Q: The target is a peptidase domain protein from Euryarchaeota.

Target sequence: MVVLLLCTASAVVSAKELSVSLPGNGGYTITPGHSTGIIPLTVYNSITQGQTNWESKSVSSYITTLNVNLNWGNPSNSLQLTIYSPDGYVFGPYYDSSDGVTDGRIDLTIQNSNGIAEGTWSYKVYGYSVSGTQTYSI

Starting nanobody, numbered sequentially along the chain: QLQLVESGGGLVQAGGSMRLSCAASGTIEDYFVGWHRQAPGKQRELVAKIFRGNTNYDDSVKGRFTISRDNTKNTVYLQMNSLKVEDTAVYYCAAVEYDPHPSEYWGQGTQVTVSS

In silico complex, binder last:
């Protein structure tokens, strides 16, 4: 019950306006939840404490929904996810608790009724609290 | 902390071309890098920006200016073609990192003067 309130408050996108950022949120809405339908090509990698990995996904056609599923499967380790749109918006950071469940997974739905920007979407994966080497899929 | 040094400015005739360089003291792979300009009596404005595989341009320079990046040299370039007198300004390079905390770094600027 109370967890939903905390998740909505903490999951609210922080689109920061810096000198090279666009104002506002670009019409994007980011909500917790797992994807429905076809899963895009999954990429596997590994990460250690304090390491940053950059992952990318190309959007090359008109769509209004883009799913992001970061999964490391180990709730004893904590990863962070920050989402960078091709049109210059930044969302996050998100934690494994951002979807209301601490299960070693960050599952988000990005929506824009005006269309998801075409180009390279960049995902910053950060080893916030990692013991040893943690593998993940995204 | 990141240091940025612009170079390549100078005097050029209208219709000409010029390439600006922004050399960074460290890796810029994780930064948004932008070129800004400030004409006399005007506010500083973002002209072009690059982040990884994405570029964005102000409408006034689309098709004439190209921003690019060489990560091996930690350098961002602004190729300016078909220059107009209205492009006369001090050009500044800026780099922005969002994580772990938003940080913004600026160069000291390079003058571009376009004569008719």
């Amino acid at each position: 019950m109370v967890v939903l309130l905390l998740c909505t408050a903490s999951a609210v996108v922080s689109a920061k306006e810096l000198s090279v950022s666009l104002p506002g949120n670009g019409g994007y809405t980011i909500t917790p939840g797992h994807s429905t339908g076809i899963i895009p090509l999954t990429v596997y990698n590994s990460i250690t404490q304090g390491q940053t990995n950059w992952e990318s996904k190309s959007v090359s056609s008109y769509i209004t929904t883009l799913n992001v599923n970061l999964n490391w499967g180990n709730p004893s380790n904590s990863l962070q996810l920050t989402i960078y749109s091709p049109d210059g918006y930044v969302f996050g950071p998100y934690y494994d608790s951002s979807d209301g469940v601490t299960d070693g997974r960050i599952d988000l739905t990005i929506q824009n009724s005006n269309g998801i920007a075409e180009g390279t979407w960049s995902y910053k994966v950060y080893g916030y609290s990692v013991s040893g080497t943690q593998t993940y899929s995204i | 902390q990141l240091q940025l040094v612009e170079s390549g400015g100078g005097l050029v005739q209208a219709g000409g071309s010029m390439r600006l360089s922004c050399a960074a003291s460290g890796t810029i792979e994780d930064y948004f890098v932008g070129w800004h300009r400030q004409a006399p009596g005007k506010q500083r404005e973002l002209v072009a920006k690059i982040f990884r595989g994405n570029t964005n341009y102000d409408d006034s320079v689309k098709g004439r200016f190209t921003i690019s990046r060489d990560n091996t040299k930690n350098t961002v370039y602004l190729q300016m073609n078909s220059l107009k007198v209205e492009d006369t300004a001090v050009y500044y390079c800026a780099a922005v990192e969002y994580d772990p905390h938003p940080s913004e770094y600026w160069g000291q600027g390079t003058q571009v003067t376009v004569s008719s």

A: All structures and outcomes here are computed predictions, and none is a laboratory measurement.

Q: What do F32Y in the binder's CDR1 and F51L in CDR2 do together?

A: Predicted affinity falls, so the starting design stays. Neither it nor the mutant can be placed reliably on the target, which leaves no contacts to explain the difference.

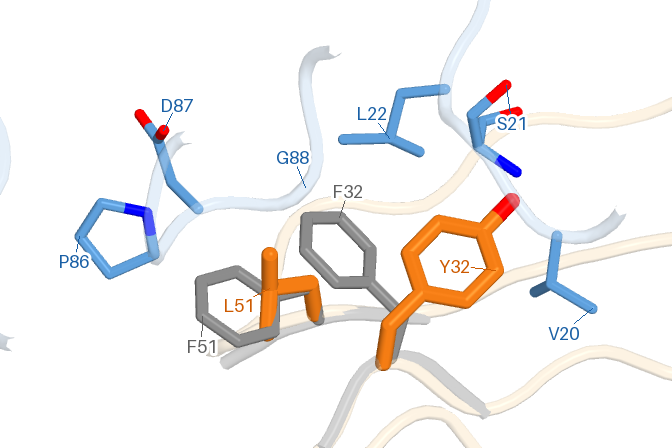
F32Y and F51L near target V20, L22 and D87, with old side chains gray, new ones orange and target residues blue. Each close-up shows one of several predicted models, with close polar atoms joined by dashes; the discussion ignores those that don't recur across predictions.

Q: What about G53E in CDR2 with P102I in CDR3?

A: This mutant is predicted to bind better and becomes the best design so far. A defined binding mode appears, with binder E53 against target T120 and binder I102 against target L18. Either contact might help, but the pair doesn't separate their effects.

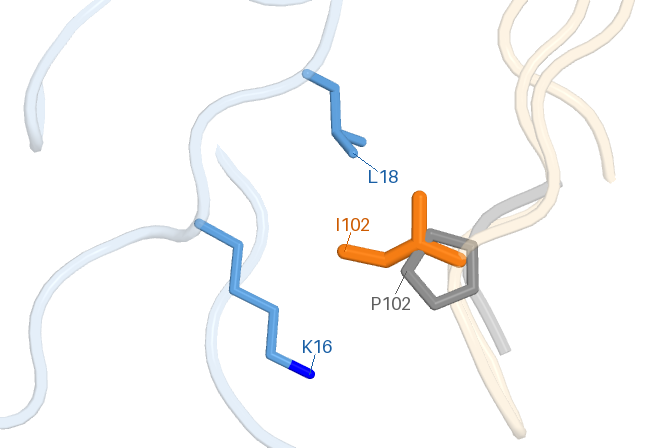
P102I beside target K16 and L18.

Q: Building on that, how does F32Y with D99G fare?

A: The pair is predicted to be deleterious, and the mutant's placement becomes uncertain. Binder F32 originally lies against target V20, Y84, G88 and V90. In CDR3, D99 makes a hydrogen bond to target T82 and a salt bridge to target K124. Glycine cannot supply those side-chain interactions, a plausible cost.

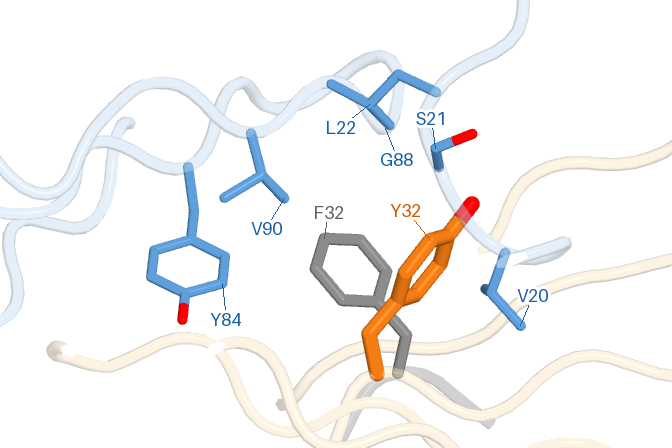
F32Y among target V20, Y84, G88 and V90.

Q: And R52K with N56F, both in CDR2?

A: Predicted affinity falls sharply. Beforehand, binder R52 rests on target W54 and binder N56 on target D87; afterwards, no reliable arrangement emerges. Lysine lacks arginine's flat guanidinium group, which suits aromatic rings, and phenylalanine may be a poor neighbour for aspartate.

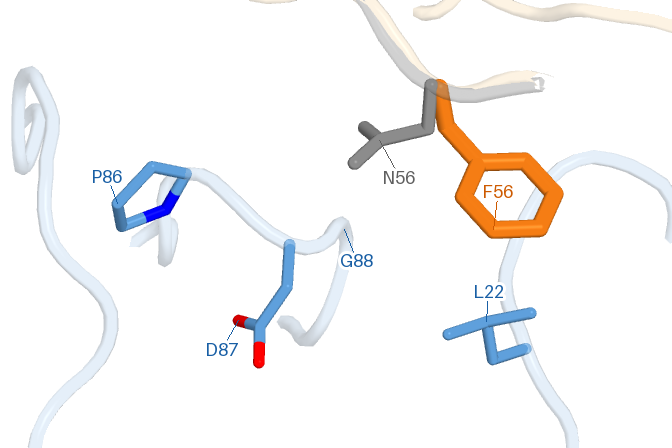
N56F overlaid near target P86, D87 and G88.

Q: What happens with F51M and N56D?

A: The mutant is predicted to bind much worse, with no clear placement. Flexible methionine replaces a ring lying against target W54 and Y84, while the new aspartate could repel target D87. Either could be responsible.

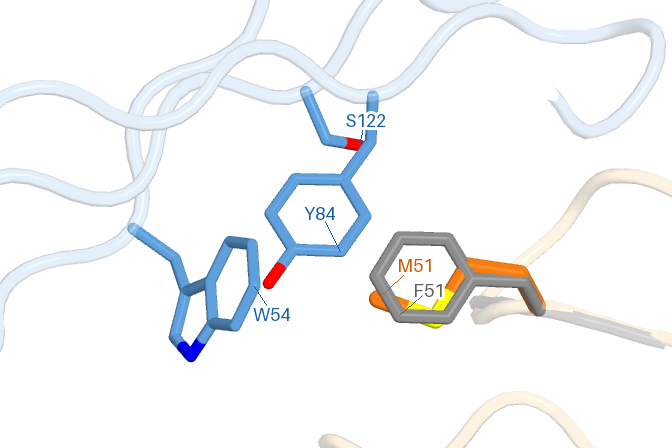
F51M overlaid near target W54 and Y84.

Q: How about F51L with E97D in CDR3?

A: Predicted affinity rises, and both substitutions are carried forward. Leucine keeps the hydrophobic contacts with target W54 and Y84, and D97 forms a salt bridge to target K124, whereas the longer glutamate has no steady partner. The interface also shifts: binder K49 gains target V20 and L22, binder H36 moves from target V20 to S19, and packing on target G88 and D87 by binder F32 and N56 is lost. Neither substitution can take sole credit.

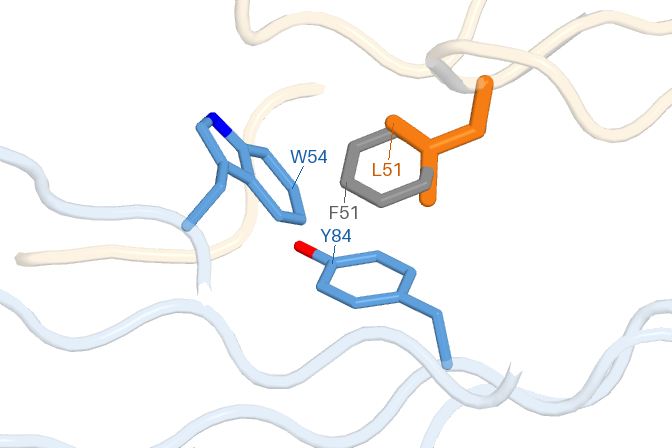
F51L overlaid beside target W54 and Y84.

Q: What does Y98F do alone in CDR3?

A: It is predicted to be strongly deleterious. Binder Y98 sits against target L18, Y84 and V90 and hydrogen-bonds to target S21. Phenylalanine lacks only the hydroxyl, yet the binding mode becomes uncertain. That group seems to matter, though not necessarily through this particular bond.

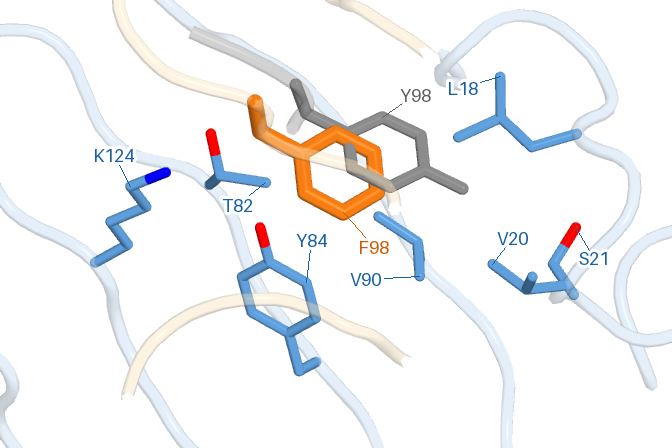
Y98F among target L18, S21, Y84 and V90.

Q: And D30W in CDR1 with L51M?

A: Predicted affinity falls steeply, and the mutant has no dependable placement. Binder D30 touches target T52 and hydrogen-bonds to target W54, a role bulky tryptophan may not fill. Methionine may also fit target W54 and Y84 less well than branched leucine.

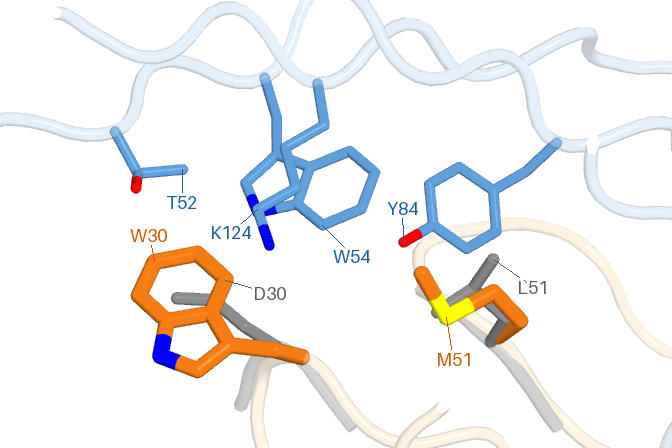
D30W and L51M near target T52, W54 and Y84.

Q: What comes of V33T in CDR1 with R52S?

A: This mutant is predicted to bind far worse, and its position is unresolved. Binder V33 only grazes target V20, while serine is probably too short to replace arginine against target W54. Threonine's polarity could also disturb the binder itself.

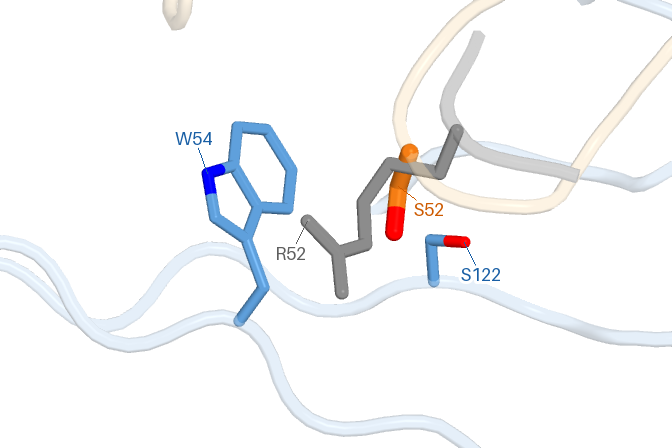
R52S beside target W54 and S122.

Q: How do N54S in CDR2 and P100S in CDR3 fare?

A: Together they are predicted to be highly deleterious, leaving no settled interface. Binder N54 touches target P86 and hydrogen-bonds to the backbone of target T120, while binder P100 lies against target Y126 and Y128. Serine offers less reach than asparagine and less rigidity than proline, so both sites may suffer.

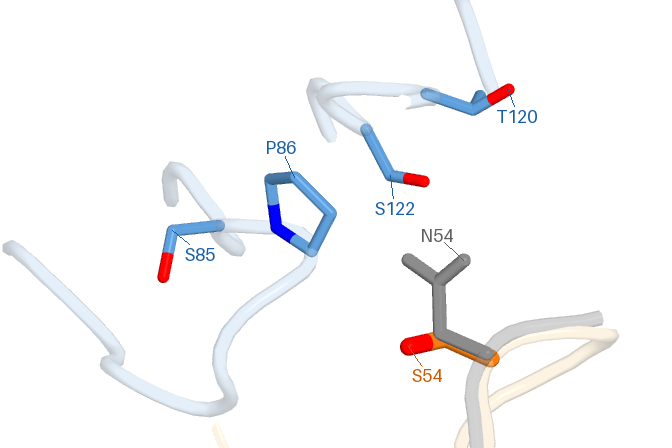
N54S overlaid near target P86 and T120.

Q: What about F32Y by itself?

A: Predicted affinity rises greatly, making this the best design so far. Tyrosine keeps phenylalanine's contacts with target V20, Y84 and V90, and binder Y98 gains target T82. No new hydrogen bond appears, so the contacts don't explain the size of the gain. In the earlier pairs, the accompanying substitution or the different background may have hidden its value.

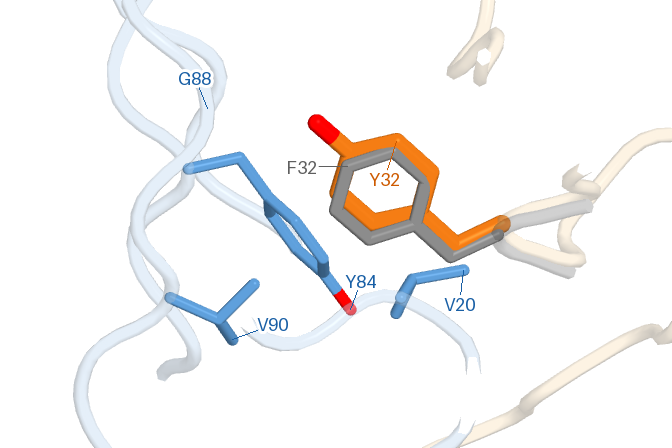
F32Y among target V20, Y84 and V90.

Q: With binder Y32 in place, what does Y98F do?

A: Predicted affinity again falls sharply. This time the ring still meets target L18, T82, Y84 and V90, but binder K49 loses its packing on target V20, and binder E104 on target L18 and S19. Y98 shows no hydrogen bond to the target here, so its hydroxyl may support the interface indirectly.

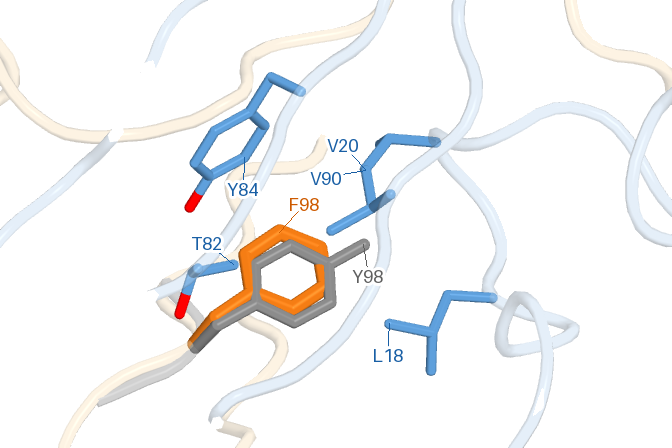
Y98F among target L18, T82, Y84 and V90.

Q: And R52N with D97A?

A: The mutant is predicted to bind much worse and cannot be positioned with confidence. Asparagine shortens the side chain that rests on target W54, and alanine cannot make the salt bridge to target K124. Their separate costs are unknown.

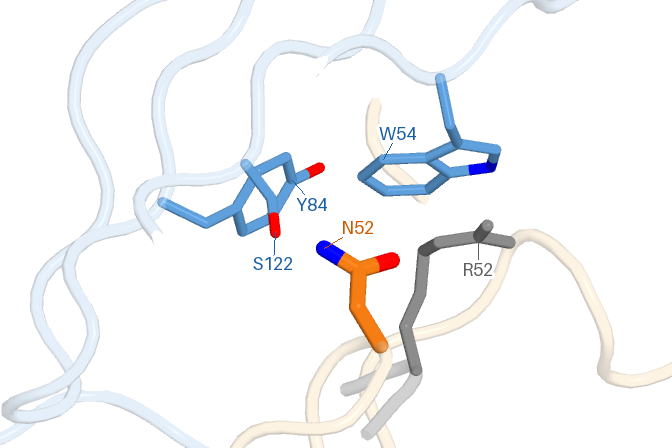
R52N overlaid near target W54, Y84 and S122.

Q: What is the effect of Y32K?

A: It is predicted to be severely deleterious, with no clear binding mode. A flexible, charged side chain replaces the ring against target V20, Y84 and V90, and that largely nonpolar patch probably prefers an aromatic partner.

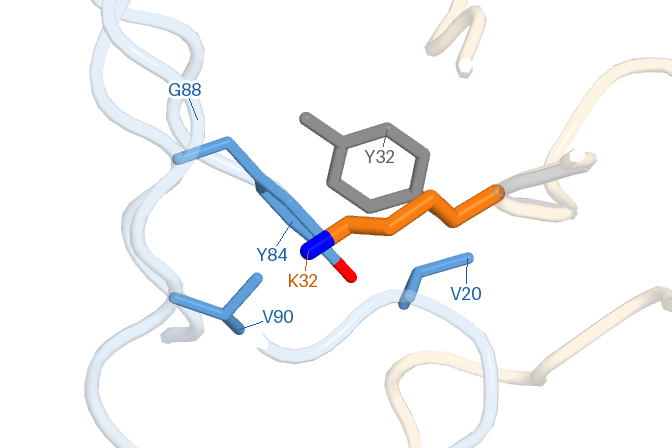
Y32K overlaid near target V20, Y84 and V90.

Q: What about I102P, which restores the starting residue?

A: The substitution is predicted to be beneficial and is kept. Proline retains target L18 and adds target K16, perhaps while stiffening CDR3. Binder V96 gains target L18 as binder E104 loses it, and binder Y98 trades target T82 for A15. This hints that G53E drove the earlier paired gain, although the background has changed.

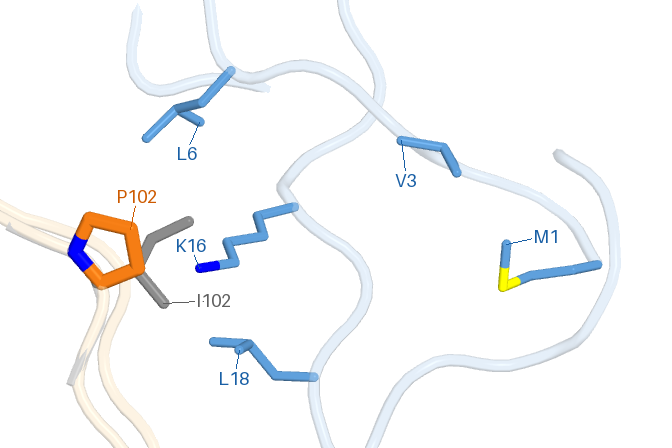
I102P beside target K16 and L18.

Q: How does R52K with D97L fare?

A: Predicted affinity falls a long way, and the placement becomes unreliable. Binder D97 now only brushes target L18 and K124, so its contacts explain little. Losing arginine against target W54 is a possible cause, but leucine could also upset CDR3.

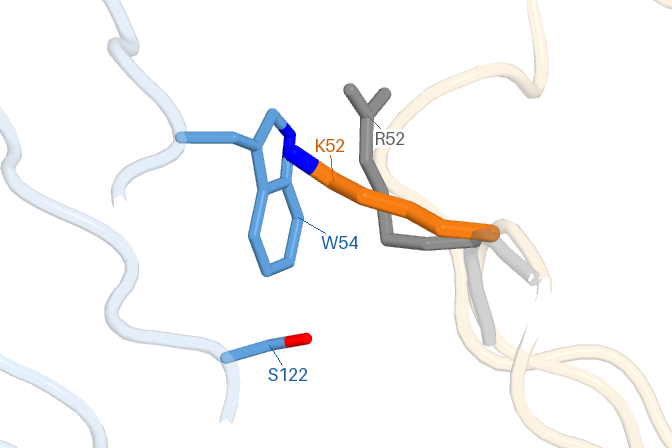
R52K overlaid near target W54 and S122.

Q: And E104R in CDR3?

A: This mutant is predicted to bind far worse, without a defined interface. Binder E104 hydrogen-bonds to both the backbone and side chain of target S19. Arginine reverses the charge and offers donors in place of acceptors, which probably breaks that pairing.

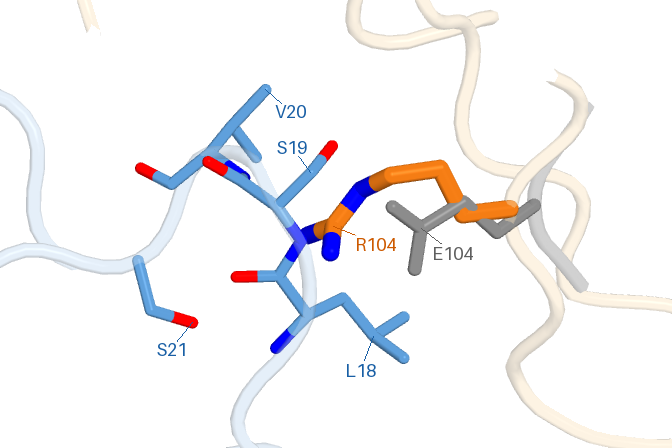
E104R overlaid near target L18, S19 and V20.

Q: Which design is best overall?

A: The one carrying F32Y, F51L, G53E and E97D. It is predicted to bind far better than the start, with a confidently modelled interface.

Its sequence: QLQLVESGGGLVQAGGSMRLSCAASGTIEDYYVGWHRQAPGKQRELVAKILRENTNYDDSVKGRFTISRDNTKNTVYLQMNSLKVEDTAVYYCAAVDYDPHPSEYWGQGTQVTVSS

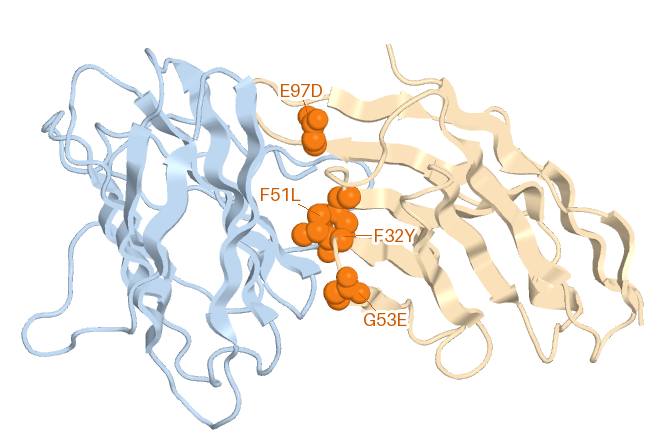
The whole final complex, with the target pale blue, the binder pale orange and side chains that differ from the start as orange spheres.

Q: What does this target want from a binder?

A: The predictions favor tyrosines at binder positions 32 and 98 against the patch around target Y84 and V90, with phenylalanine much poorer at either. They also favor binder D30, L51 and R52 around target W54, binder P100 on target Y126 and Y128, and binder P102 by target K16 and L18.

Polar contacts complete the modelled interface: binder D99 with target T82 and K124, binder E104 with target S19, and binder K49, N54 and N56 with the target's backbone. Binder E53 and D97 come from beneficial pairs but make little direct contact in the final model.

The clearest substitutions to avoid are Y98F, Y32K and E104R, each predicted to be strongly deleterious alone. The predictions also disfavor methionine at binder position 51 and the replacements tried for binder D30, V33, R52, N54, N56, D99 and P100, though that evidence comes only from paired substitutions.